The target is a DUF4166 domain-containing protein from Pseudomonadota.

Target sequence: MTQSASLFQQAMGEEFGRLDAVLQRFHRLQGEHELEGRVQTGAPRTLLARLLGLALGTPRTAVEGEIHFELQASPDAETWTRIFPEQVMRSSMHLHQGGLVERLGPARLCFALRAVDGRLHMRLQRLYFLGIPCPGWLAPRIVAEETGVGQRLQFHIEAAVPLIGVVASYRGHLRLPEEKK

Starting nanobody, numbered sequentially along the chain: DVQLVESGGGSVQAGGSLRLSCAASGKNFSIEKAGWFRQAPGKEREGVAAGKASSGRKYYADSVKGRFTVSLDNAENTVYLQMNSLKPEDTALYYCAAVVKIYFPFGYEIYQKYWGQGTQVTVSS

Predicted structure:
Amino acid sequence: MTQSASLFQQAMGEEFGRLDAVLQRFHRLQGEHELEGRVQTGAPRTLLARLLGLALGTPRTAVEGEIHFELQASPDAETWTRIFPEQVMRSSMHLHQGGLVERLGPARLCFALRAVDGRLHMRLQRLYFLGIPCPGWLAPRIVAEETGVGQRLQFHIEAAVPLIGVVASYRGHLRLPEEKK
Amino acid sequence: DVQLVESGGGSVQAGGSLRLSCAASGKNFSIEKAGWFRQAPGKEREGVAAGKASSGRKYYADSVKGRFTVSLDNAENTVYLQMNSLKPEDTALYYCAAVVKIYFPFGYEIYQKYWGQGTQVTVSS
Repeated sequence: MTQSASLFQQAMGEEFGRLDAVLQRFHRLQGEHELEGRVQTGAPRTLLARLLGLALGTPRTAVEGEIHFELQASPDAETWTRIFPEQVMRSSMHLHQGGLVERLGPARLCFALRAVDGRLHMRLQRLYFLGIPCPGWLAPRIVAEETGVGQRLQFHIEAAVPLIGVVASYRGHLRLPEEKK
Repeated sequence: DVQLVESGGGSVQAGGSLRLSCAASGKNFSIEKAGWFRQAPGKEREGVAAGKASSGRKYYADSVKGRFTVSLDNAENTVYLQMNSLKPEDTALYYCAAVVKIYFPFGYEIYQKYWGQGTQVTVSS
């Protein structure tokens, strides 16, 4: 019986198999799933970064607490809902020309995905805001990494826009249930 | 802006029952998910029960499964927690939380989480 490849399997091709086992388990999930974990968030330091965070749903307060994660996954698309202690961030993802495209509020982010020493590294290639291509001098610097430790998916996201500052800053983990036979 | 107000807390003896209510008020919103958390002295806040508006699916912590029932009244924007067969270890400050969708002009929407102030539940031996 042939099973459909997940969105991330399709986006990464052979690179997918180089991910830590727990990352492969997570990114193979199909259908509806809910995971729990812990997260530490950072707050934006400028008013404009805070306003962007409001539009994007990224964390706007510096807190530590539980994170609730809701996944709706199919081979064609995934919807991620990250429920932080004080904010909710919902995004959707699909493939375009072999690359992963994430839609987050008014933003559309195009990523290249690589496995580096078992870690997932996401590199921003293009950004559209309200349908308008972001000029290179305003392109954000993004750190977006996932690491496997035991049955935990650890994540670290930092996104900073030139002249505006950090718009997203959060790190933590999601716990995956033990596999059943 | 959305506000959550809890009510229904109090003291009961072990084996008793209490019903908590949490009313959400505000403009141009709908509840996606709502539920209850609790925090006992010296412990971290933990999730107790939650429900999704769209599917009606409900979630319970193992320690309360079978004894607590969460329900969501979409017409009144109120979430309830029926607590039966209460035990002393259920003593805690109970918080309501909700994930809401807020509607803006031109079809724009954002998602936001809100917390209530908490209501005390005390279960004596």

All structures and binding effects here are computed predictions, not measurements.

## Round 1: position 52

Relative to the starting nanobody, our first working design, K to R at position 52 gives a predicted equivalent binder. K52 in CDR2 forms salt bridges with E34 and E70, two acidic strand residues of the target, and arginine keeps both. The positive charge likely matters more than which side chain supplies it. K52 stays.

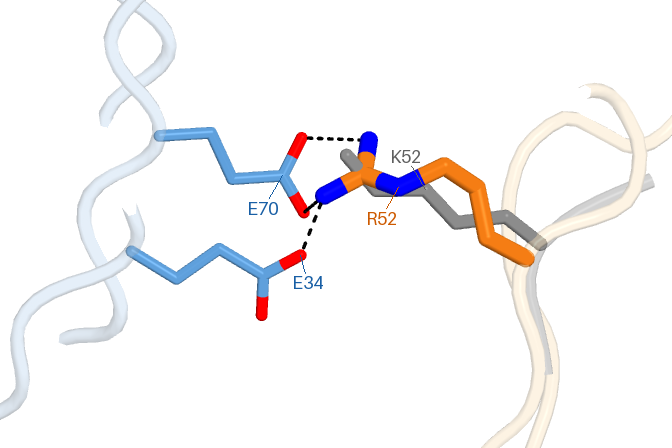
K to R at position 52 beside target E34 and E70, with the old side chain gray, the new one orange and target residues blue. The close-ups each come from a single predicted structure, whose polar contacts are dashed; the text counts only contacts that most of the models share.

## Round 2: positions 111 and 112

With Y to T at position 111 and Q to S at position 112, the modelled complex seems far more loosely bound. In CDR3, Y111 rests against target V88 and R90 and hydrogen-bonds to R90, while Q112 hydrogen-bonds to R60 in a target loop. The variant has no reliable placement. The shorter side chains may fall short of their partners, but neither can be blamed individually. Both are dropped.

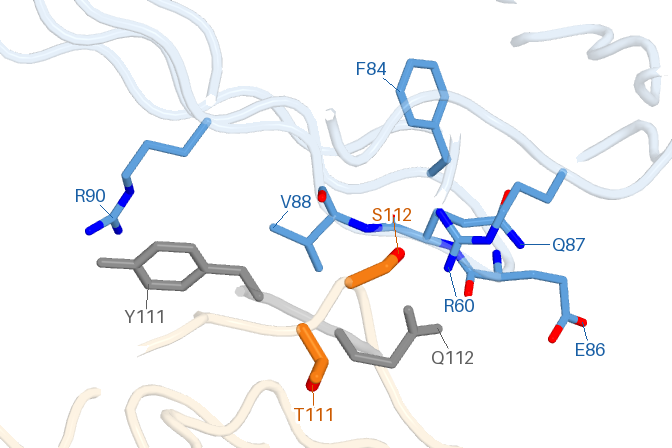
Y to T at position 111 and Q to S at position 112, laid onto the earlier pose near target R60, V88 and R90.

## Round 3: position 113

The substitution to flag here is K to V at position 113, predicted to bind far more loosely than the working design. K113 in CDR3 lies against target I83 and hydrogen-bonds to the backbone of F84. With valine, no dependable binding geometry emerges. It lacks lysine's reach and its charged amine, either of which could explain the loss. K113 stays.

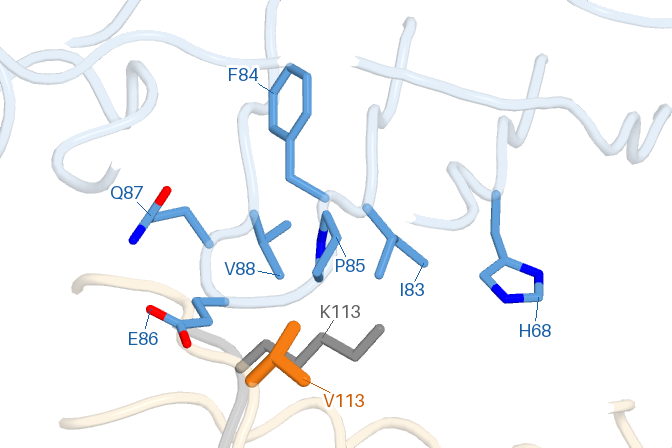
K to V at position 113, with target I83, F84, P85 and their neighbors.

## Round 4: positions 111 and 113

For Y to F at position 111 plus K to D at position 113, the predicted call is greatly weakened binding. The original residues touch target V88, R90, I83 and F84, but the variant cannot be positioned with confidence. Phenylalanine removes only a hydroxyl, whereas aspartate shortens the side chain and reverses its charge. After round 3, I suspect position 113, though this pair cannot settle it. Neither is kept.

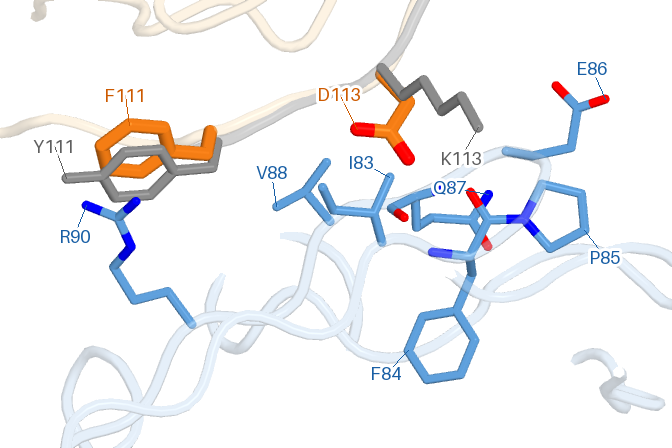
Y to F at position 111 and K to D at position 113, laid onto the earlier pose near target I83, F84, V88 and R90.

## Round 5: positions 52 and 108

The predicted consequence of K to R at position 52 with Y to D at position 108 is weakened binding. R52 still bridges target E34 and E70. Y108 in CDR3 hydrogen-bonds to the backbone of target A55, whereas D108 makes no lasting contact.

Elsewhere, binder R57 gains a salt bridge to E34, but binder Y59 loses its hold on that residue and binder E32 loses its bridge to target R90. Since R52 alone is neutral, the aspartate is the likelier cause. The working design is unchanged.

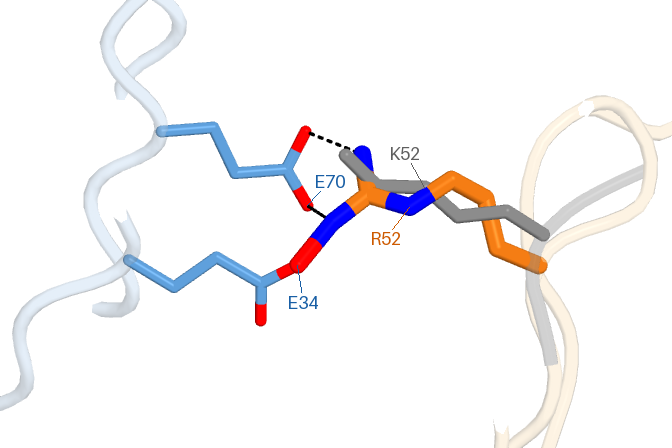
K to R at position 52, with target E34 and E70.

## Round 6: positions 33 and 52

Carrying K to R at position 33 and K to D at position 52, the nanobody is predicted to be a much weaker binder than the working design. K33 in CDR1 shares target E70 with K52, which also pairs with E34. The variant finds no convincing fit. Aspartate would face two like charges, so repulsion is a reasonable explanation, although R33 is never tested alone. Both lysines stay.

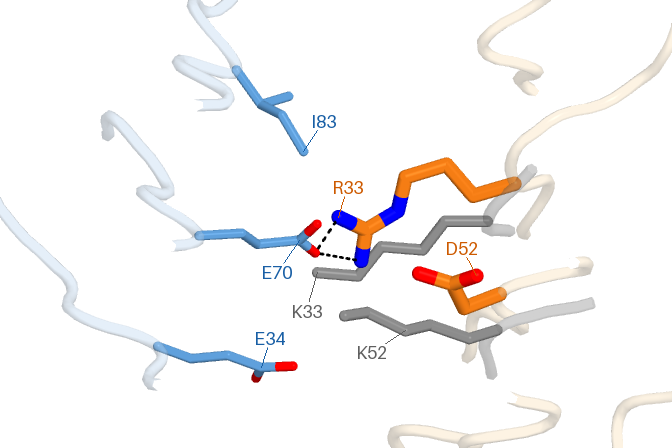
K to R at position 33 and K to D at position 52, near target E34, E70 and I83.

## Round 7: position 59

Relative to the working design, Y to F at position 59 makes an about equally good binder in the prediction. Y59 in CDR2 both leans on target E34 and hydrogen-bonds to it. Phenylalanine keeps only the packing, which suggests the hydrogen bond adds little. The substitution is not adopted.

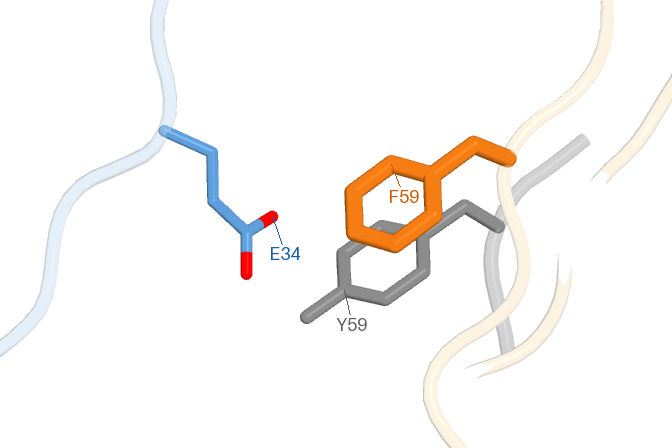
Y to F at position 59, next to target E34.

## Round 8: position 111

With Y to F at position 111, the computed complex seems about as tightly bound. The ring still covers target V88 and R90, and losing the hydrogen bond to R90 has no evident cost. Nonpolar contact appears to be this position's main job. The result also points to D113 as the main problem in round 4. Y111 remains.

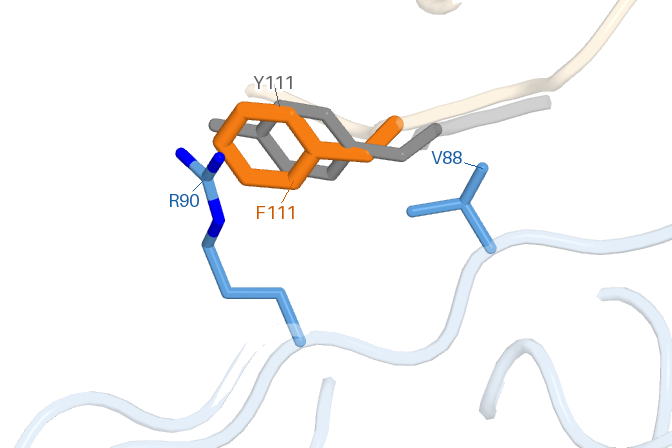
Y to F at position 111, against target V88 and R90.

## Round 9: positions 33 and 59

Next to flag are K to N at position 33 and Y to K at position 59, together probably indistinguishable from the working design in predicted binding. N33 trades a salt bridge with target E70 for a hydrogen bond. K59 replaces tyrosine's contacts with salt bridges to target E34 and E36. A loss and a gain may cancel, or both may be small. Neither is carried forward.

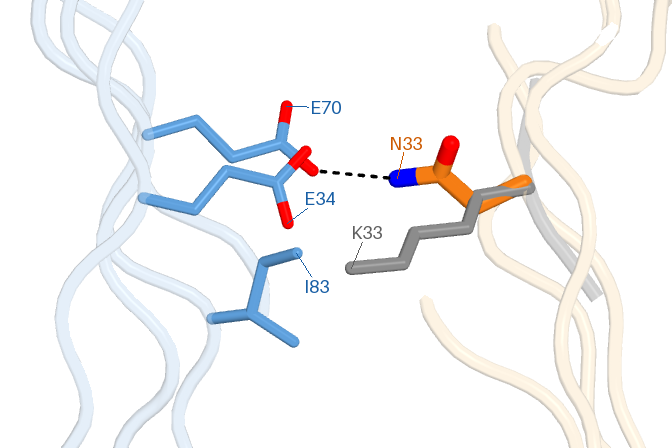
K to N at position 33, near target E34, E70 and I83.

## Round 10: position 111

For Y to K at position 111, the computed verdict is binding far below that of the working design. Tyrosine sits on target V88 and R90, while the lysine variant yields no trustworthy arrangement. A positive charge beside an arginine and a greasy valine is plausibly a poor match for both. The substitution is discarded.

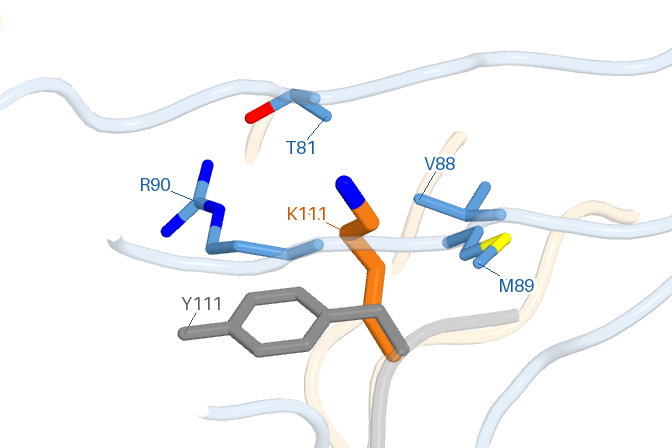
Y to K at position 111, laid onto the earlier pose near target V88, M89 and R90.

## Round 11: positions 52 and 108

The expected consequence of K to R at position 52 with Y to F at position 108 is preserved binding. R52 keeps its salt bridges to target E34 and E70 and also nestles against E70. F108 gives up the hydrogen bond to target A55 and rests against that residue instead. Set beside round 5, this suggests the ring serves well enough without its hydroxyl, while a short acid does not. The working design stands.

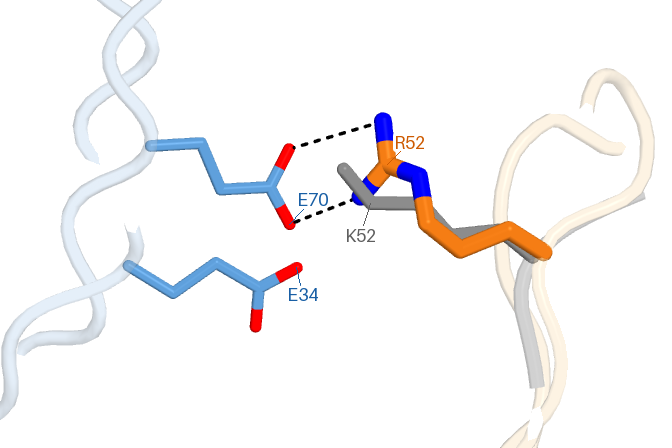
K to R at position 52, alongside target E34 and E70.

## Round 12: positions 108 and 113

Carrying Y to K at position 108 and K to Y at position 113, the nanobody is predicted to bind far more weakly than the working design. The swap replaces the residues that contact target A55, I83 and F84, and the resulting placement is too uncertain to read. It fits the earlier sensitivity of position 113, but K108 could contribute too. Neither is kept.

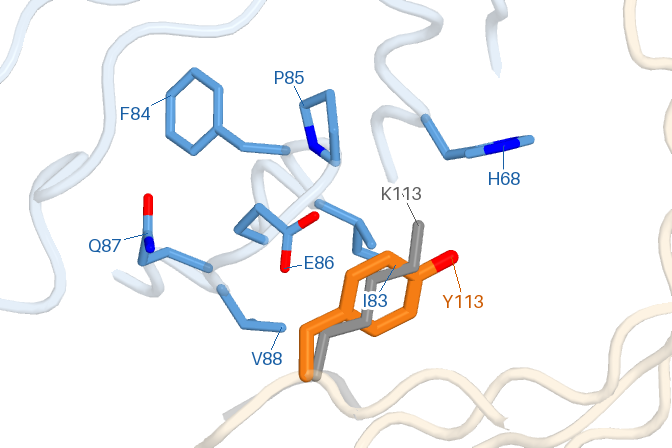
K to Y at position 113, laid onto the earlier pose near target I83, F84 and P85.

## Round 13: position 111

Relative to the working design, Y to M at position 111 makes a better predicted binder. Methionine packs against target V88 and R90 as tyrosine does, without the hydrogen bond. A long, flexible, uncharged side chain may fit this surface more snugly than a ring, though the contacts alone do not explain the gain. It comes even as binder K101 moves close to the like-charged R90. M111 joins the working design.

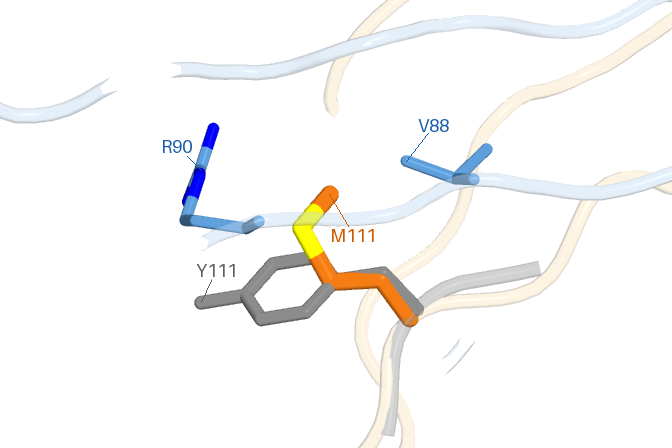
Y to M at position 111, against target V88 and R90.

## Round 14: position 113

With K to L at position 113, the modelled complex seems more loosely bound. In the updated working design, K113 runs along target I83, P85 and Q87 and hydrogen-bonds to the backbone of F84 and P85. Leucine touches E86 and Q87 and makes neither bond. As with valine, nonpolar bulk apparently cannot replace a long side chain whose amine can reach the loop's backbone. K113 stays.

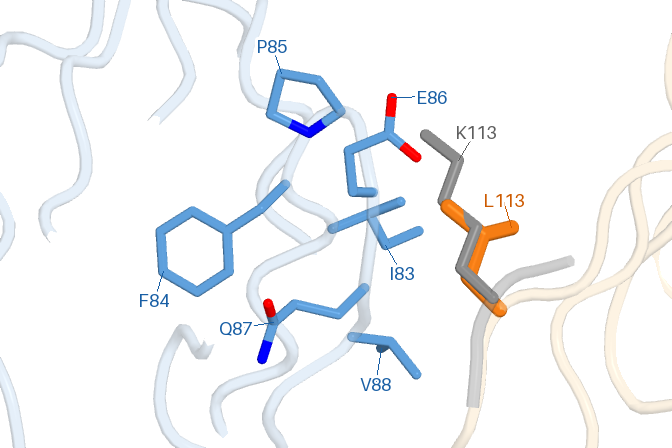
K to L at position 113, beside the target stretch from I83 to V88.

## Round 15: positions 99 and 108

Flagging V to F at position 99 with Y to M at position 108, the prediction is much looser binding than the working design. V99 in CDR3 tucks against target I83 and V88, while Y108 now only grazes A55. The variant settles into no credible orientation. Phenylalanine may crowd a space that suits valine, but the two substitutions are not separated. Both are dropped.

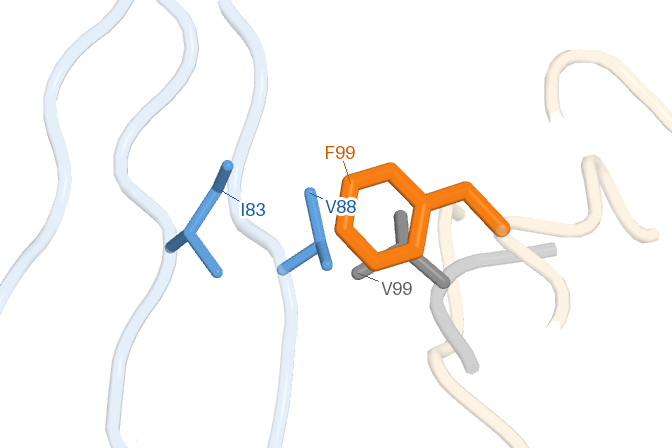
V to F at position 99, next to target I83 and V88.

## Round 16: positions 33 and 59

For K to Q at position 33 plus Y to R at position 59, the predicted call is improved binding over the working design. Q33 holds target E70 through a hydrogen bond in place of the salt bridge. R59 turns tyrosine's hydrogen bond with target E34 into a salt bridge and lies against target H68.

Round 9 makes a similar charge rearrangement without a gain, so glutamine's extra reach or arginine's broad, flat tip may make the difference. Neither is isolated, and both enter the working design.

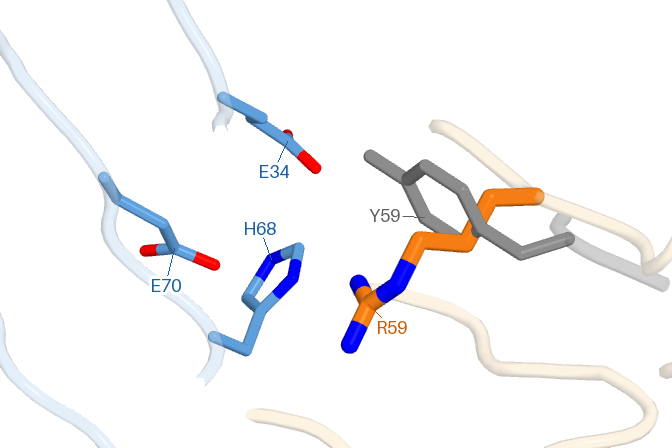
Y to R at position 59, with target E34, H68 and E70.

## Round 17: positions 34 and 104

The predicted consequence of A to M at position 34 and F to L at position 104 is strengthened binding. Neither binder position, in CDR1 and CDR3 respectively, makes a steady target contact before or after. Binder R59 does gain a salt bridge to target E36. The pair may adjust how the loops sit, but direct contacts do not explain the result or apportion the credit. Both are kept.

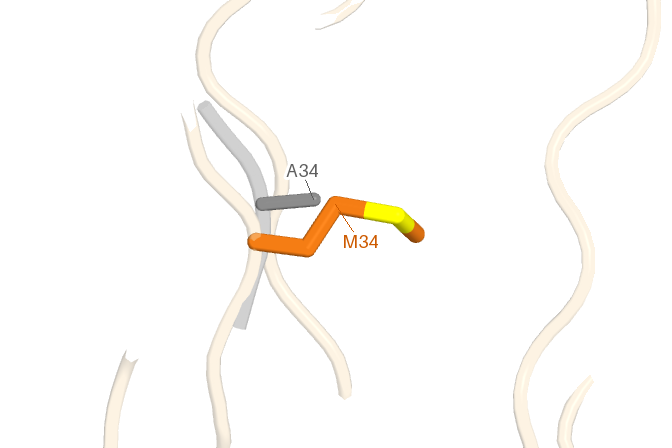
A to M at binder position 34, with no target residue close enough to be drawn.

## What this target favors

The best design overall is that of round 17, carrying Q33, M34, R59, L104 and M111. It has a confidently modelled interface and is predicted to bind far better than the starting nanobody.

Final sequence: DVQLVESGGGSVQAGGSLRLSCAASGKNFSIEQMGWFRQAPGKEREGVAAGKASSGRKRYADSVKGRFTVSLDNAENTVYLQMNSLKPEDTALYYCAAVVKIYLPFGYEIMQKYWGQGTQVTVSS

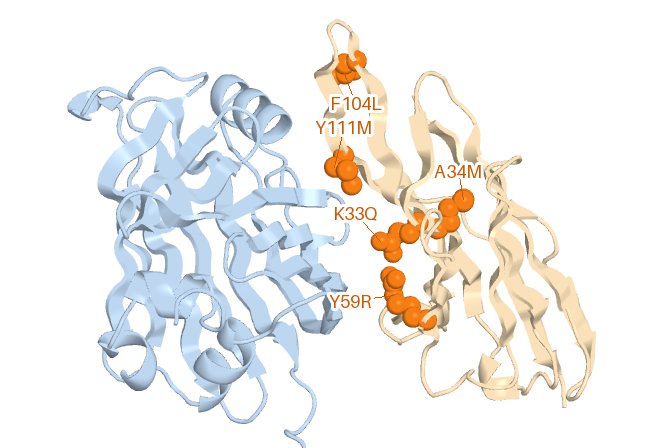
The whole final complex, with the target pale blue, the binder pale orange and side chains that differ from the start as orange spheres.

At the target's acidic patch of E34, E36 and E70, the predictions favor long basic side chains. Binder position 52 takes lysine or arginine, R59 reaches E34 and E36, and R57 also bridges E34. Position 33 can be a neutral hydrogen-bond donor, at least when 59 is basic.

At target I83, V88 and the stalk of R90, they favor well-fitted nonpolar residues: valine at binder position 99 and methionine at 111, where an aromatic ring is also tolerated. Keep lysine at 113 for the backbone of the F84 loop, since every variant replacing it is predicted to bind worse.

Binder E32 and framework E44 pair with target R90 and R38, Q112 hydrogen-bonds to target R60, and framework G47 and W115 hydrogen-bond to target E66 and P85. None of these is tested alone, so their weight is unknown.

The predictions argue against lysine at 111 and valine or leucine at 113. On the weaker evidence of paired substitutions, they also discourage aspartate at 52, 108 or 113, a bulky ring at 99, and shortening 111 and 112 together.